# Reading an antibody interface with GvpG, swap by swap

Our target was gas vesicle protein GvpG from Flavobacterium: MVKTQLQEVFGKLSPYVKNRVMPVIDILLERAEDLDSMNRKDNVDYYEDELESIMKEVRKIKYIEDQWQIMNAKLKNN

We started from this antibody Fv, with each chain numbered sequentially: VH: EVQLVQSGAEVKKPGESLKISCKGSGYTFTRYNIGWVRQMPGKGLEWMGIIRPLNSKSRYSPSFQGQVTISADKSITTAYLQWSSLKASDTAMYYCARVDPSGASGPFDLWGQGTLVTVSS VL: DIVMTQTPLSSPVTLGQPASISCRSSQSLELFGIFKFLSWLQQRPGQPPRLLIYERSNRHSGVPDRFSGSGAGTDFTLKISRVEAEDVGVYYCMQTLQEPFTFGGGTKVEIK

Here is the predicted structure of the unmutated complex.
């Protein structure tokens, strides 16, 4: 299930990032639920295009998390 | 050929019911949400609410919650806006527009032509 | 609700000259400089609105490159580099960060 996989990814986000991108997370989970509810074989091109679009947004969130982790690590290391 | 076509203009009296329609064609209807926007005479735009035709779940602006019903029938690629009891203050132009939930093609990238609703005694 | 404030209310412009429309939101419409929830619509006289710009600066398909969007945070600008007769109408900014989605009050562009 796409939704469950995304929930696992978002569950690993730092609380700081997760709280601030929650509007985007909520939208992506709704879109994943829609994908999980459709007949994939009847909608192959749409399913693949939509999944790629979702993952593009997930990668933006991951980029934000990575930058925050770098900044947080610098603050801890004098 | 990609379009949203709305039902024709309506002249009604206060207290009457009304259901106006918005039919999508030329695209996969269930891939987009349908939003409704009010424009009172000489005024700006107001978002009324949105429906996801795929699952028939609707959400409303607080200003319109309980005032209208938004529905859809995906089998005929049509969304609806409905009043159980019209008021004179409902006189306005009503637009439907599709909303890409992803933002990939932009929200409100396709608009219906509008339905003028006139409510007067 | 996110309040959207547009200025000016009216922008009379000589043909071929630039126009600039400002939009301010009551809270940031971008997340980490990455996600941007600001769009611009055009409503020509007697016509429905049409999408011009989404995600602050992306032109919708078929929109001429004389239209551009810029800004950050709470302050956004729509520019028309050279106004043409067909650009007459009312322009609205719109936020889609949170429901209810809200619009600016509109800016009327007209030829003087």
């Amino acid at each position: 299930m796409v939704k469950t996989q995304l929930q696992e990814v978002f569950g690993k986000l730092s609380p700081y990032v997760k709280n601030r991108v929650m509007p985007v997370i909520d939208i992506l989970l709704e879109r994943a639920e829609d994908l999980d509810s459709m007949n994939r074989k009847d909608n192959v091109d749409y399913y693949e295009d939509e999944l790629e679009s979702i993952m593009k947004e997930v990668r933006k969130i991951k980029y934000i998390e990575d930058q925050w982790q770098i900044m947080n690590a610098k603050l801890k290391n004098n | 050929e990609v379009q949203l076509v709305q039902s024709g203009a309506e002249v009604k009296k206060p207290g009457e019911s009304l259901k106006i329609s918005c039919k999508g064609s030329g695209y996969t209807f269930t891939r987009y949400n349908i939003g409704w926007v009010r424009q009172m005479p000489g005024k700006g735009l107001e978002w009324m609410g949105i429906i996801r035709p795929l699952n028939s779940k609707s959400r409303y602006s607080p200003s319109f919650q309980g005032q209208v019903t938004i529905s859809a029938d995906k089998s005929i690629t049509t969304a609806y806006l409905q009043w159980s009891s019209l008021k004179a203050s409902d006189t306005a132009m009503y637009y439907c527009a599709r909303v890409d939930p992803s933002g990939a093609s932009g929200p409100f990238d396709l608009w219906g032509q509008g339905t003028l609703v006139t409510v007067s005694s | 609700d996110i309040v959207m404030t547009q200025t000016p209310l009216s922008s009379p412009v000589t043909l071929g000259q630039p126009a600039s429309i400002s939009c301010r939101s009551s809270q940031s419409l971008e997340l980490f400089g990455i996600f941007k929830f600001l769009s611009w619509l055009q409503q020509r006289p007697g016509q429905p609105p049409r999408l011009l710009i989404y995600e602050r600066s992306n032109r919708h398909s078929g929109v001429p490159d004389r239209f551009s969007g810029s800004g950050a945070g709470t302050d956004f600008t729509l520019k028309i580099s050279r106004v043409e007769a067909e650009d007459v109408g009312v322009y609205y900014c719109m936020q889609t960060l949170q429901e209810p989605f809200t619009f600016g009050g509109g800016t009327k562009v007209e030829i003087k």

All structures and outcomes here were predicted by computer, and none was measured.

## 1. Heavy Pro101→Arg

We began in CDR-H3, where heavy Pro101 rested against target Arg31. In this binder, Pro101→Arg greatly boosted predicted binding, and the variant became the baseline.

The arginine kept that contact, while heavy Arg31 gained a hydrogen bond to target Asn43 and heavy Arg52 a salt bridge to target Glu33. The added positive charge probably suited nearby target Glu30 and Asp34.

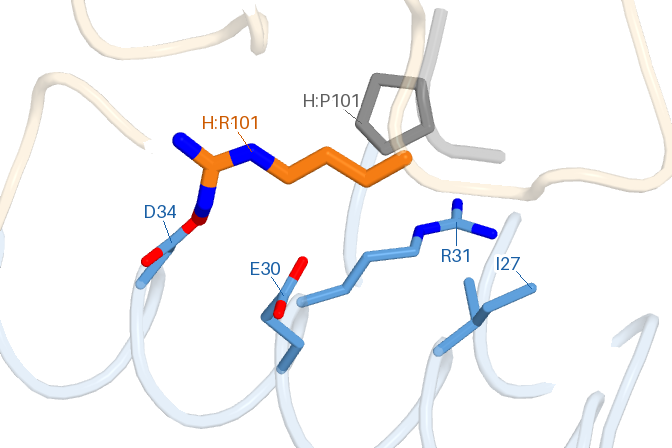
Heavy Pro101→Arg, with the old side chain gray, the new one orange, and target Ile27, Glu30, Arg31 and Asp34 blue. Dashes in these pictures mark polar contacts in a single prediction; the discussion ignores those that don't recur across predictions.

## 2. Light Phe35→Leu

Over in CDR-L1, light Phe35 lay against target Val24, Lys60, Ile61 and Ile64. Phe35→Leu: a much worse binder, by prediction.

Of those partners, leucine kept only Ile64, and neighboring contacts shifted. It was hydrophobic too, but apparently too small to span the patch.

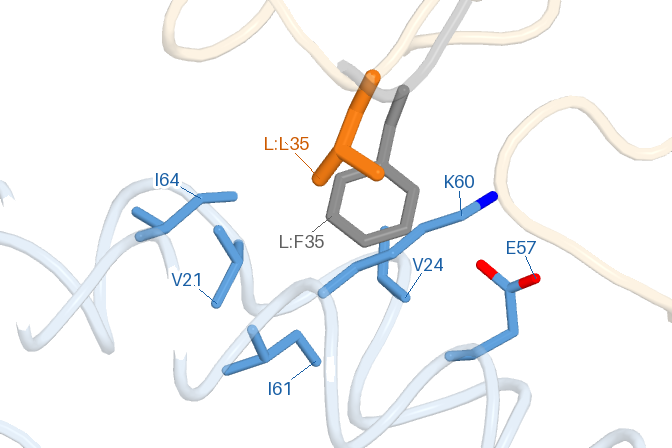
Light Phe35→Leu beside target Val24, Lys60, Ile61 and Ile64.

## 3. Light Phe32→Lys

In the same loop, light Phe32 touched target Tyr16, Arg20, Val21 and Ile64. Phe32→Lys sharply weakened modelled binding to the target.

Lysine held on to Ile64 alone. A flexible, charged chain was presumably a poor substitute for a flat ring, especially beside positive target Arg20.

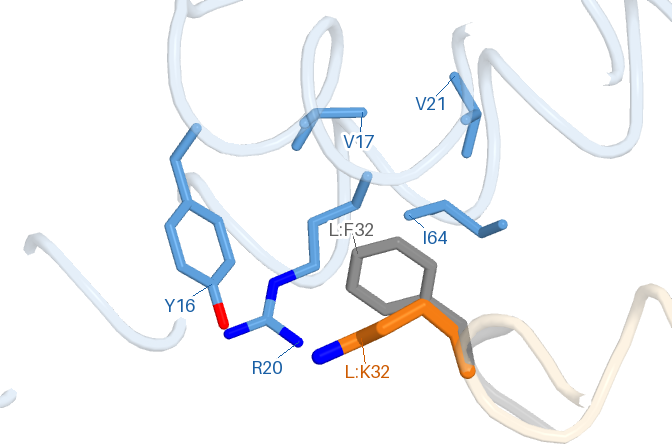
Light Phe32→Lys with target Tyr16, Arg20, Val21 and Ile64.

## 4. Heavy Arg101→Leu

Back in CDR-H3, the baseline's heavy Arg101 leaned on target Arg31. With Arg101→Leu, the binder was predicted to hold the target far less tightly.

Leucine only grazed target Arg31 and Asp34. That suggested the site needed arginine's reach or charge, and that simply removing proline was not enough.

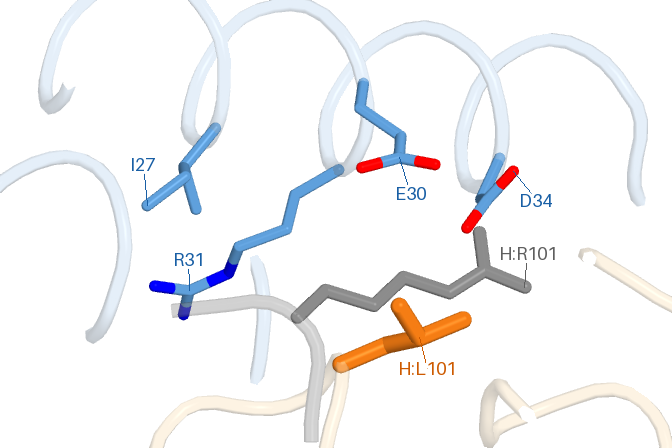
Heavy Arg101→Leu near target Glu30, Arg31 and Asp34.

## 5. Light Ile34→Thr

Light Ile34, in CDR-L1, sat against target Lys60, Tyr63 and Ile64. Computationally, the binder carrying Ile34→Thr bound less well than the baseline.

Threonine retained Lys60 and Ile64 but lost Tyr63. Being smaller and more polar, it probably covered this surface less effectively.

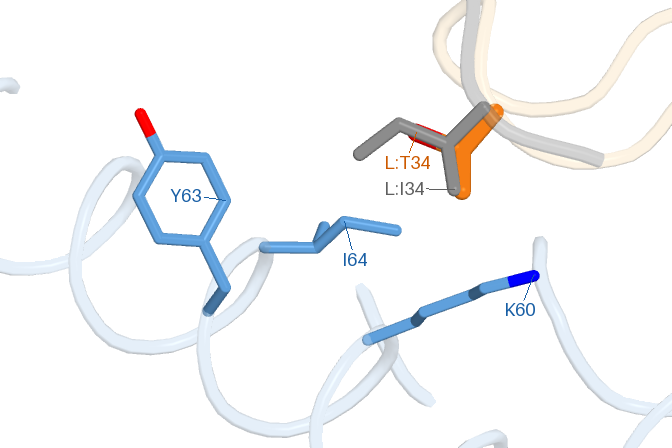
Light Ile34→Thr alongside target Lys60, Tyr63 and Ile64.

## 6. Heavy Ser102→Asp + light Phe35→Ile

Heavy Ser102, in CDR-H3, just brushed target Arg31, while light Phe35 covered the patch around target Val24 and Ile61. In this binder, the pair greatly reduced predicted binding.

The variant could not be placed reliably on the target, so we had no contacts to read. Losing the ring was a plausible cause, but the aspartate's share remained unknown.

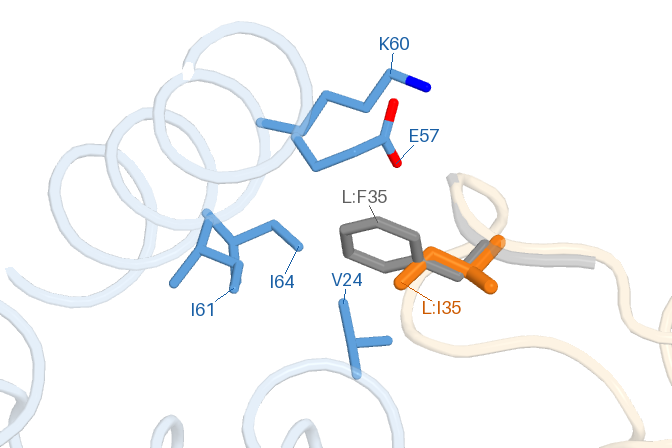
Light Phe35→Ile, with the variant superimposed on the baseline's pose, near target Val24, Lys60, Ile61 and Ile64.

## 7. Heavy Pro107→Ile

Heavy Pro107, further along CDR-H3, made no lasting contact with the target. Pro107→Ile: a better predicted binder, and our new baseline.

Isoleucine made no lasting contact either. Heavy Ala104 now met target Val24, and light Phe37 let go of it. Replacing the rigid proline may have let the loop settle differently, though the contacts offered no direct explanation.

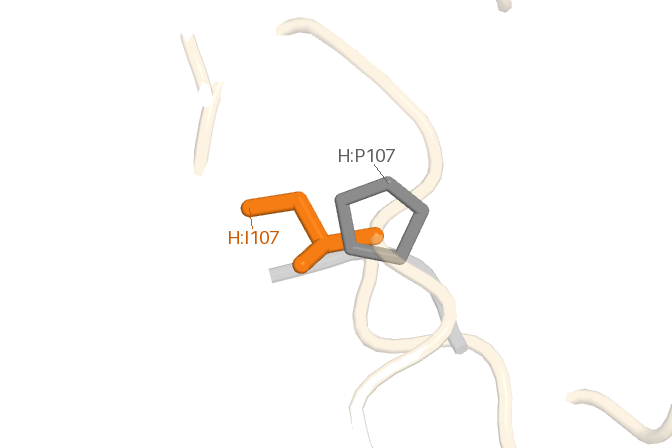
Heavy Pro107→Ile, with no target residue near enough to draw.

## 8. Heavy Gly106→Asp + light Phe35→Ile

Heavy Gly106, in CDR-H3, skimmed target Ile27, and light Phe35 occupied its hydrophobic patch. Together, the swaps severely weakened computed binding to the target.

Aspartate still only skimmed Ile27, and light Ile35 found no stable partner. Despite new contacts, including a salt bridge from light Lys36 to target Glu57, heavy Arg101 lost its packing against target Arg31 and a salt bridge to Asp34. Both loops seemed disturbed, and neither swap could be singled out.

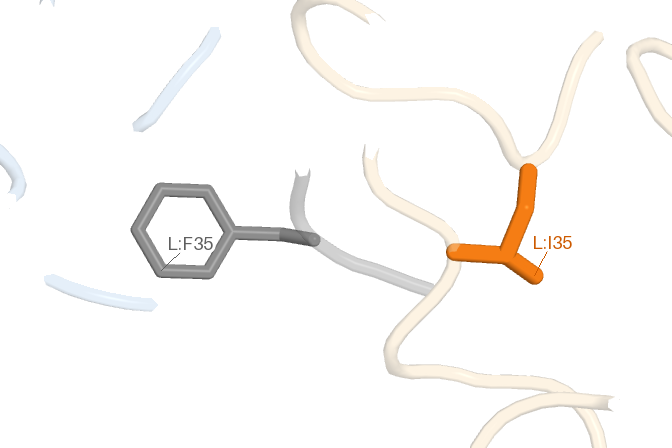
Light Phe35→Ile, with the old binder superimposed on the new pose and no target residue close enough to show.

## 9. Heavy Arg101→His + light Leu31→Tyr

In this baseline, heavy Arg101 formed salt bridges with target Glu30 and Asp34, and both packed against and hydrogen-bonded to target Arg31. Light Leu31, in CDR-L1, lightly touched target Arg20, Val21, Pro23 and Val24. With both swaps, the modelled binder appeared to bind much less tightly.

Histidine kept only the backbone hydrogen bond to Arg31, while tyrosine settled against target Arg20. Short and mostly neutral, histidine likely could not replace arginine, although the tyrosine may also have contributed.

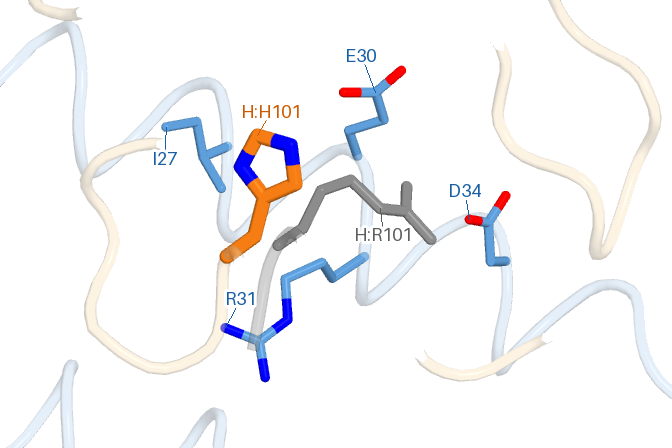
Heavy Arg101→His with target Ile27, Glu30, Arg31 and Asp34.

## 10. Light Phe35→Ser

We returned to light Phe35, which spanned target Val24, Lys60, Ile61 and Ile64. Computationally, the binder carrying Phe35→Ser compared very unfavorably with the baseline.

No trustworthy arrangement of the complex emerged. Small, polar serine presumably left the patch uncovered, and since the swap came alone, it argued for this ring as an anchor.

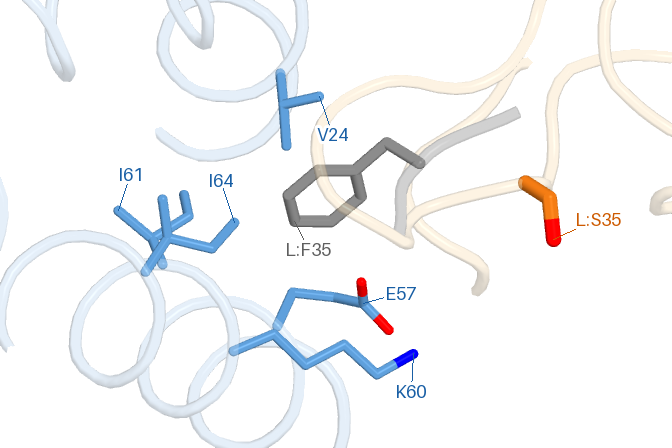
Light Phe35→Ser shown with target Val24, Lys60, Ile61 and Ile64.

## 11. Heavy Arg31→Gly + light Phe32→Leu

Heavy Arg31, in CDR-H1, lay on target Tyr46, and light Phe32 on target Tyr16, Arg20, Val21 and Ile64. In this binder, the combination cut predicted binding steeply.

Glycine made a backbone hydrogen bond to Tyr46, against which heavy Thr28 now packed. Leucine kept Arg20 and Ile64 but lost Tyr16 and Val21. Both swaps removed bulk, and either loss could have mattered.

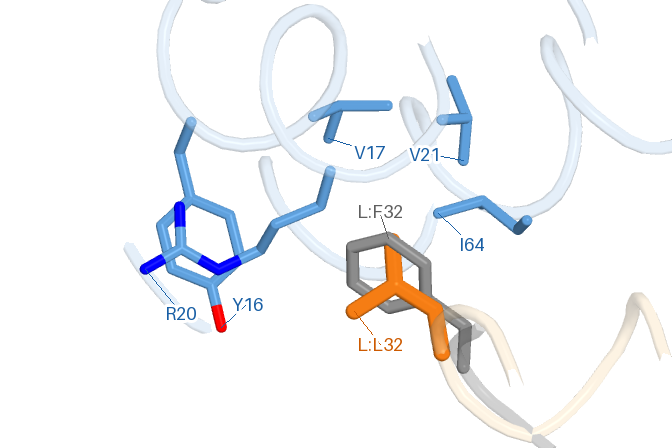
Light Phe32→Leu beside target Tyr16, Arg20, Val21 and Ile64.

## 12. Heavy Arg31→Ile + heavy Gly103→Gln

Heavy Arg31 again started on target Tyr46, while heavy Gly103, in CDR-H3, made a backbone hydrogen bond to target Arg31. The prediction for the pair: a worse binder.

Isoleucine preserved the Tyr46 contact, but glutamine lost the hydrogen bond and merely brushed target Ile27 and Arg31. The loop may have needed glycine's flexibility, though we could not separate that from the lost charge.

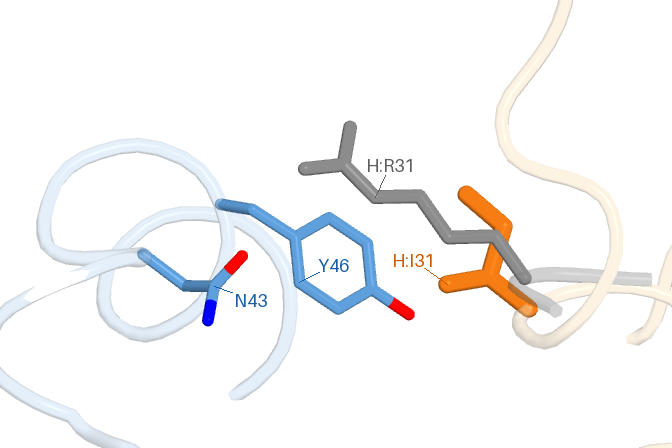
Heavy Arg31→Ile near target Asn43 and Tyr46.

## 13. Heavy Arg59→Val + light Phe35→Arg

Heavy Arg59, in CDR-H2, had only a glancing contact with target Glu30, while light Phe35 sat on its usual patch. These swaps were predicted to weaken binding to the target drastically.

The binder's position was too uncertain to assign contacts. Arginine would probably be unwelcome on a hydrophobic surface beside target Lys60, and valine also removed a positive charge near Glu30.

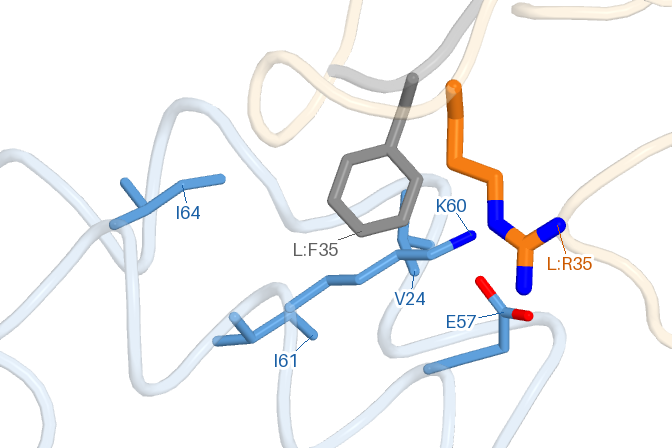
Light Phe35→Arg, with the variant overlaid on the baseline's pose, near target Val24, Lys60, Ile61 and Ile64.

## 14. Heavy Arg101→Phe + light Phe35→Ile

Heavy Arg101 engaged target Glu30, Arg31 and Asp34, and light Phe35 the surface around target Ile61. With both replaced, the binder was expected to bind far less tightly.

Again we had no dependable complex. Phenylalanine could not form salt bridges and isoleucine lacked a broad ring, so both sites plausibly suffered.

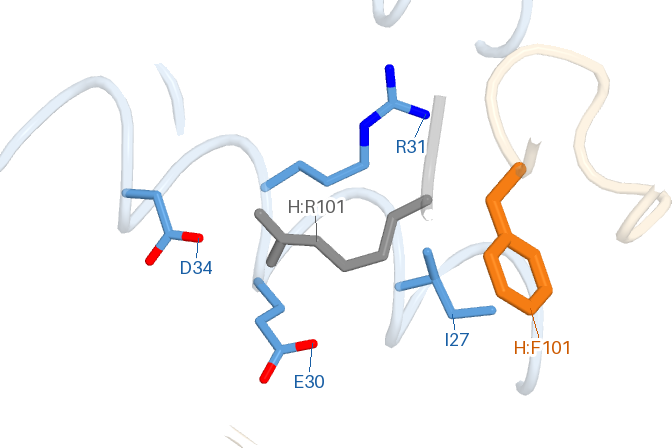
Heavy Arg101→Phe shown with target Glu30, Arg31 and Asp34.

## 15. Heavy Arg52→Asn + heavy Gly106→Tyr

Heavy Arg52, in CDR-H2, formed salt bridges with target Glu30, Glu33 and Asp34, also packing against Glu30 and hydrogen-bonding to its backbone. Heavy Gly106 hardly reached target Ile27. Computationally, the binder carrying both swaps bound better than the baseline, and replaced it.

Asparagine hydrogen-bonded to Asp34, while tyrosine packed against Ile27 and hydrogen-bonded to Glu30. Heavy Lys57 gained a salt bridge to Glu33, and heavy Asn33 lost its hydrogen bond to Glu30. The new contacts apparently outweighed the old, but neither swap was tested alone.

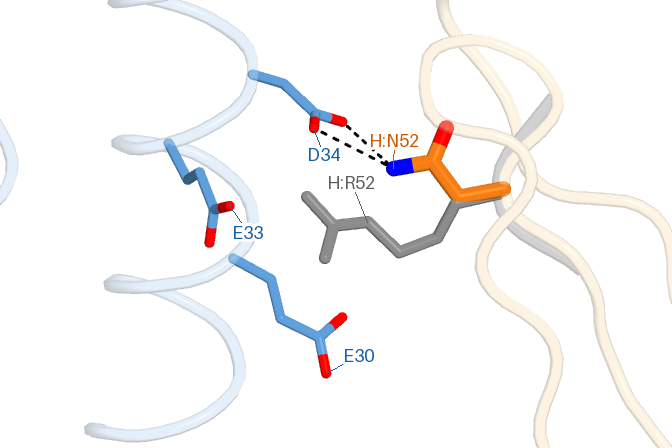
Heavy Arg52→Asn beside target Glu30, Glu33 and Asp34.

## What the predictions favored

Variant 15 was the best overall, with predicted binding far better than at the start. It carried heavy Arg52→Asn + Pro101→Arg + Gly106→Tyr + Pro107→Ile and an unchanged light chain.

Here was its sequence: VH: EVQLVQSGAEVKKPGESLKISCKGSGYTFTRYNIGWVRQMPGKGLEWMGIINPLNSKSRYSPSFQGQVTISADKSITTAYLQWSSLKASDTAMYYCARVDRSGASYIFDLWGQGTLVTVSS VL: DIVMTQTPLSSPVTLGQPASISCRSSQSLELFGIFKFLSWLQQRPGQPPRLLIYERSNRHSGVPDRFSGSGAGTDFTLKISRVEAEDVGVYYCMQTLQEPFTFGGGTKVEIK

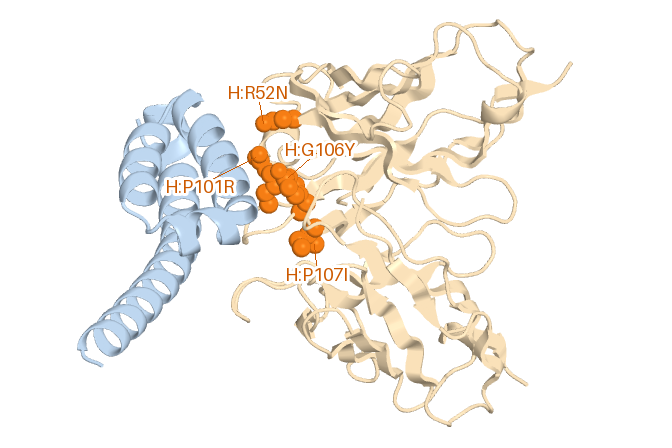
The whole final complex, with the target pale blue, the binder pale orange, and side chains that differ from the start as orange spheres.

So what did this target want? First, the predictions favored large hydrophobic side chains in CDR-L1: phenylalanines at light 32 and 35 and isoleucine at light 34, covering the helical surface around target Val21, Val24, Ile61 and Ile64.

Second, they favored a long, positive side chain at heavy 101, where arginine reached target Glu30 and Asp34. Heavy Asn52, Lys57 and Arg59 also met the acidic stretch, the CDR-H3 backbone bonded to target Arg31, and heavy Arg31 rested on target Tyr46. Tyrosine at heavy 106 was favored in combination with Asn52, and isoleucine at heavy 107 seemed to help indirectly.

The swaps to avoid were those that shrank those CDR-L1 side chains or made them polar, or that took arginine from heavy 101. At light 35, even hydrophobic leucine was a poor predicted substitute for the ring.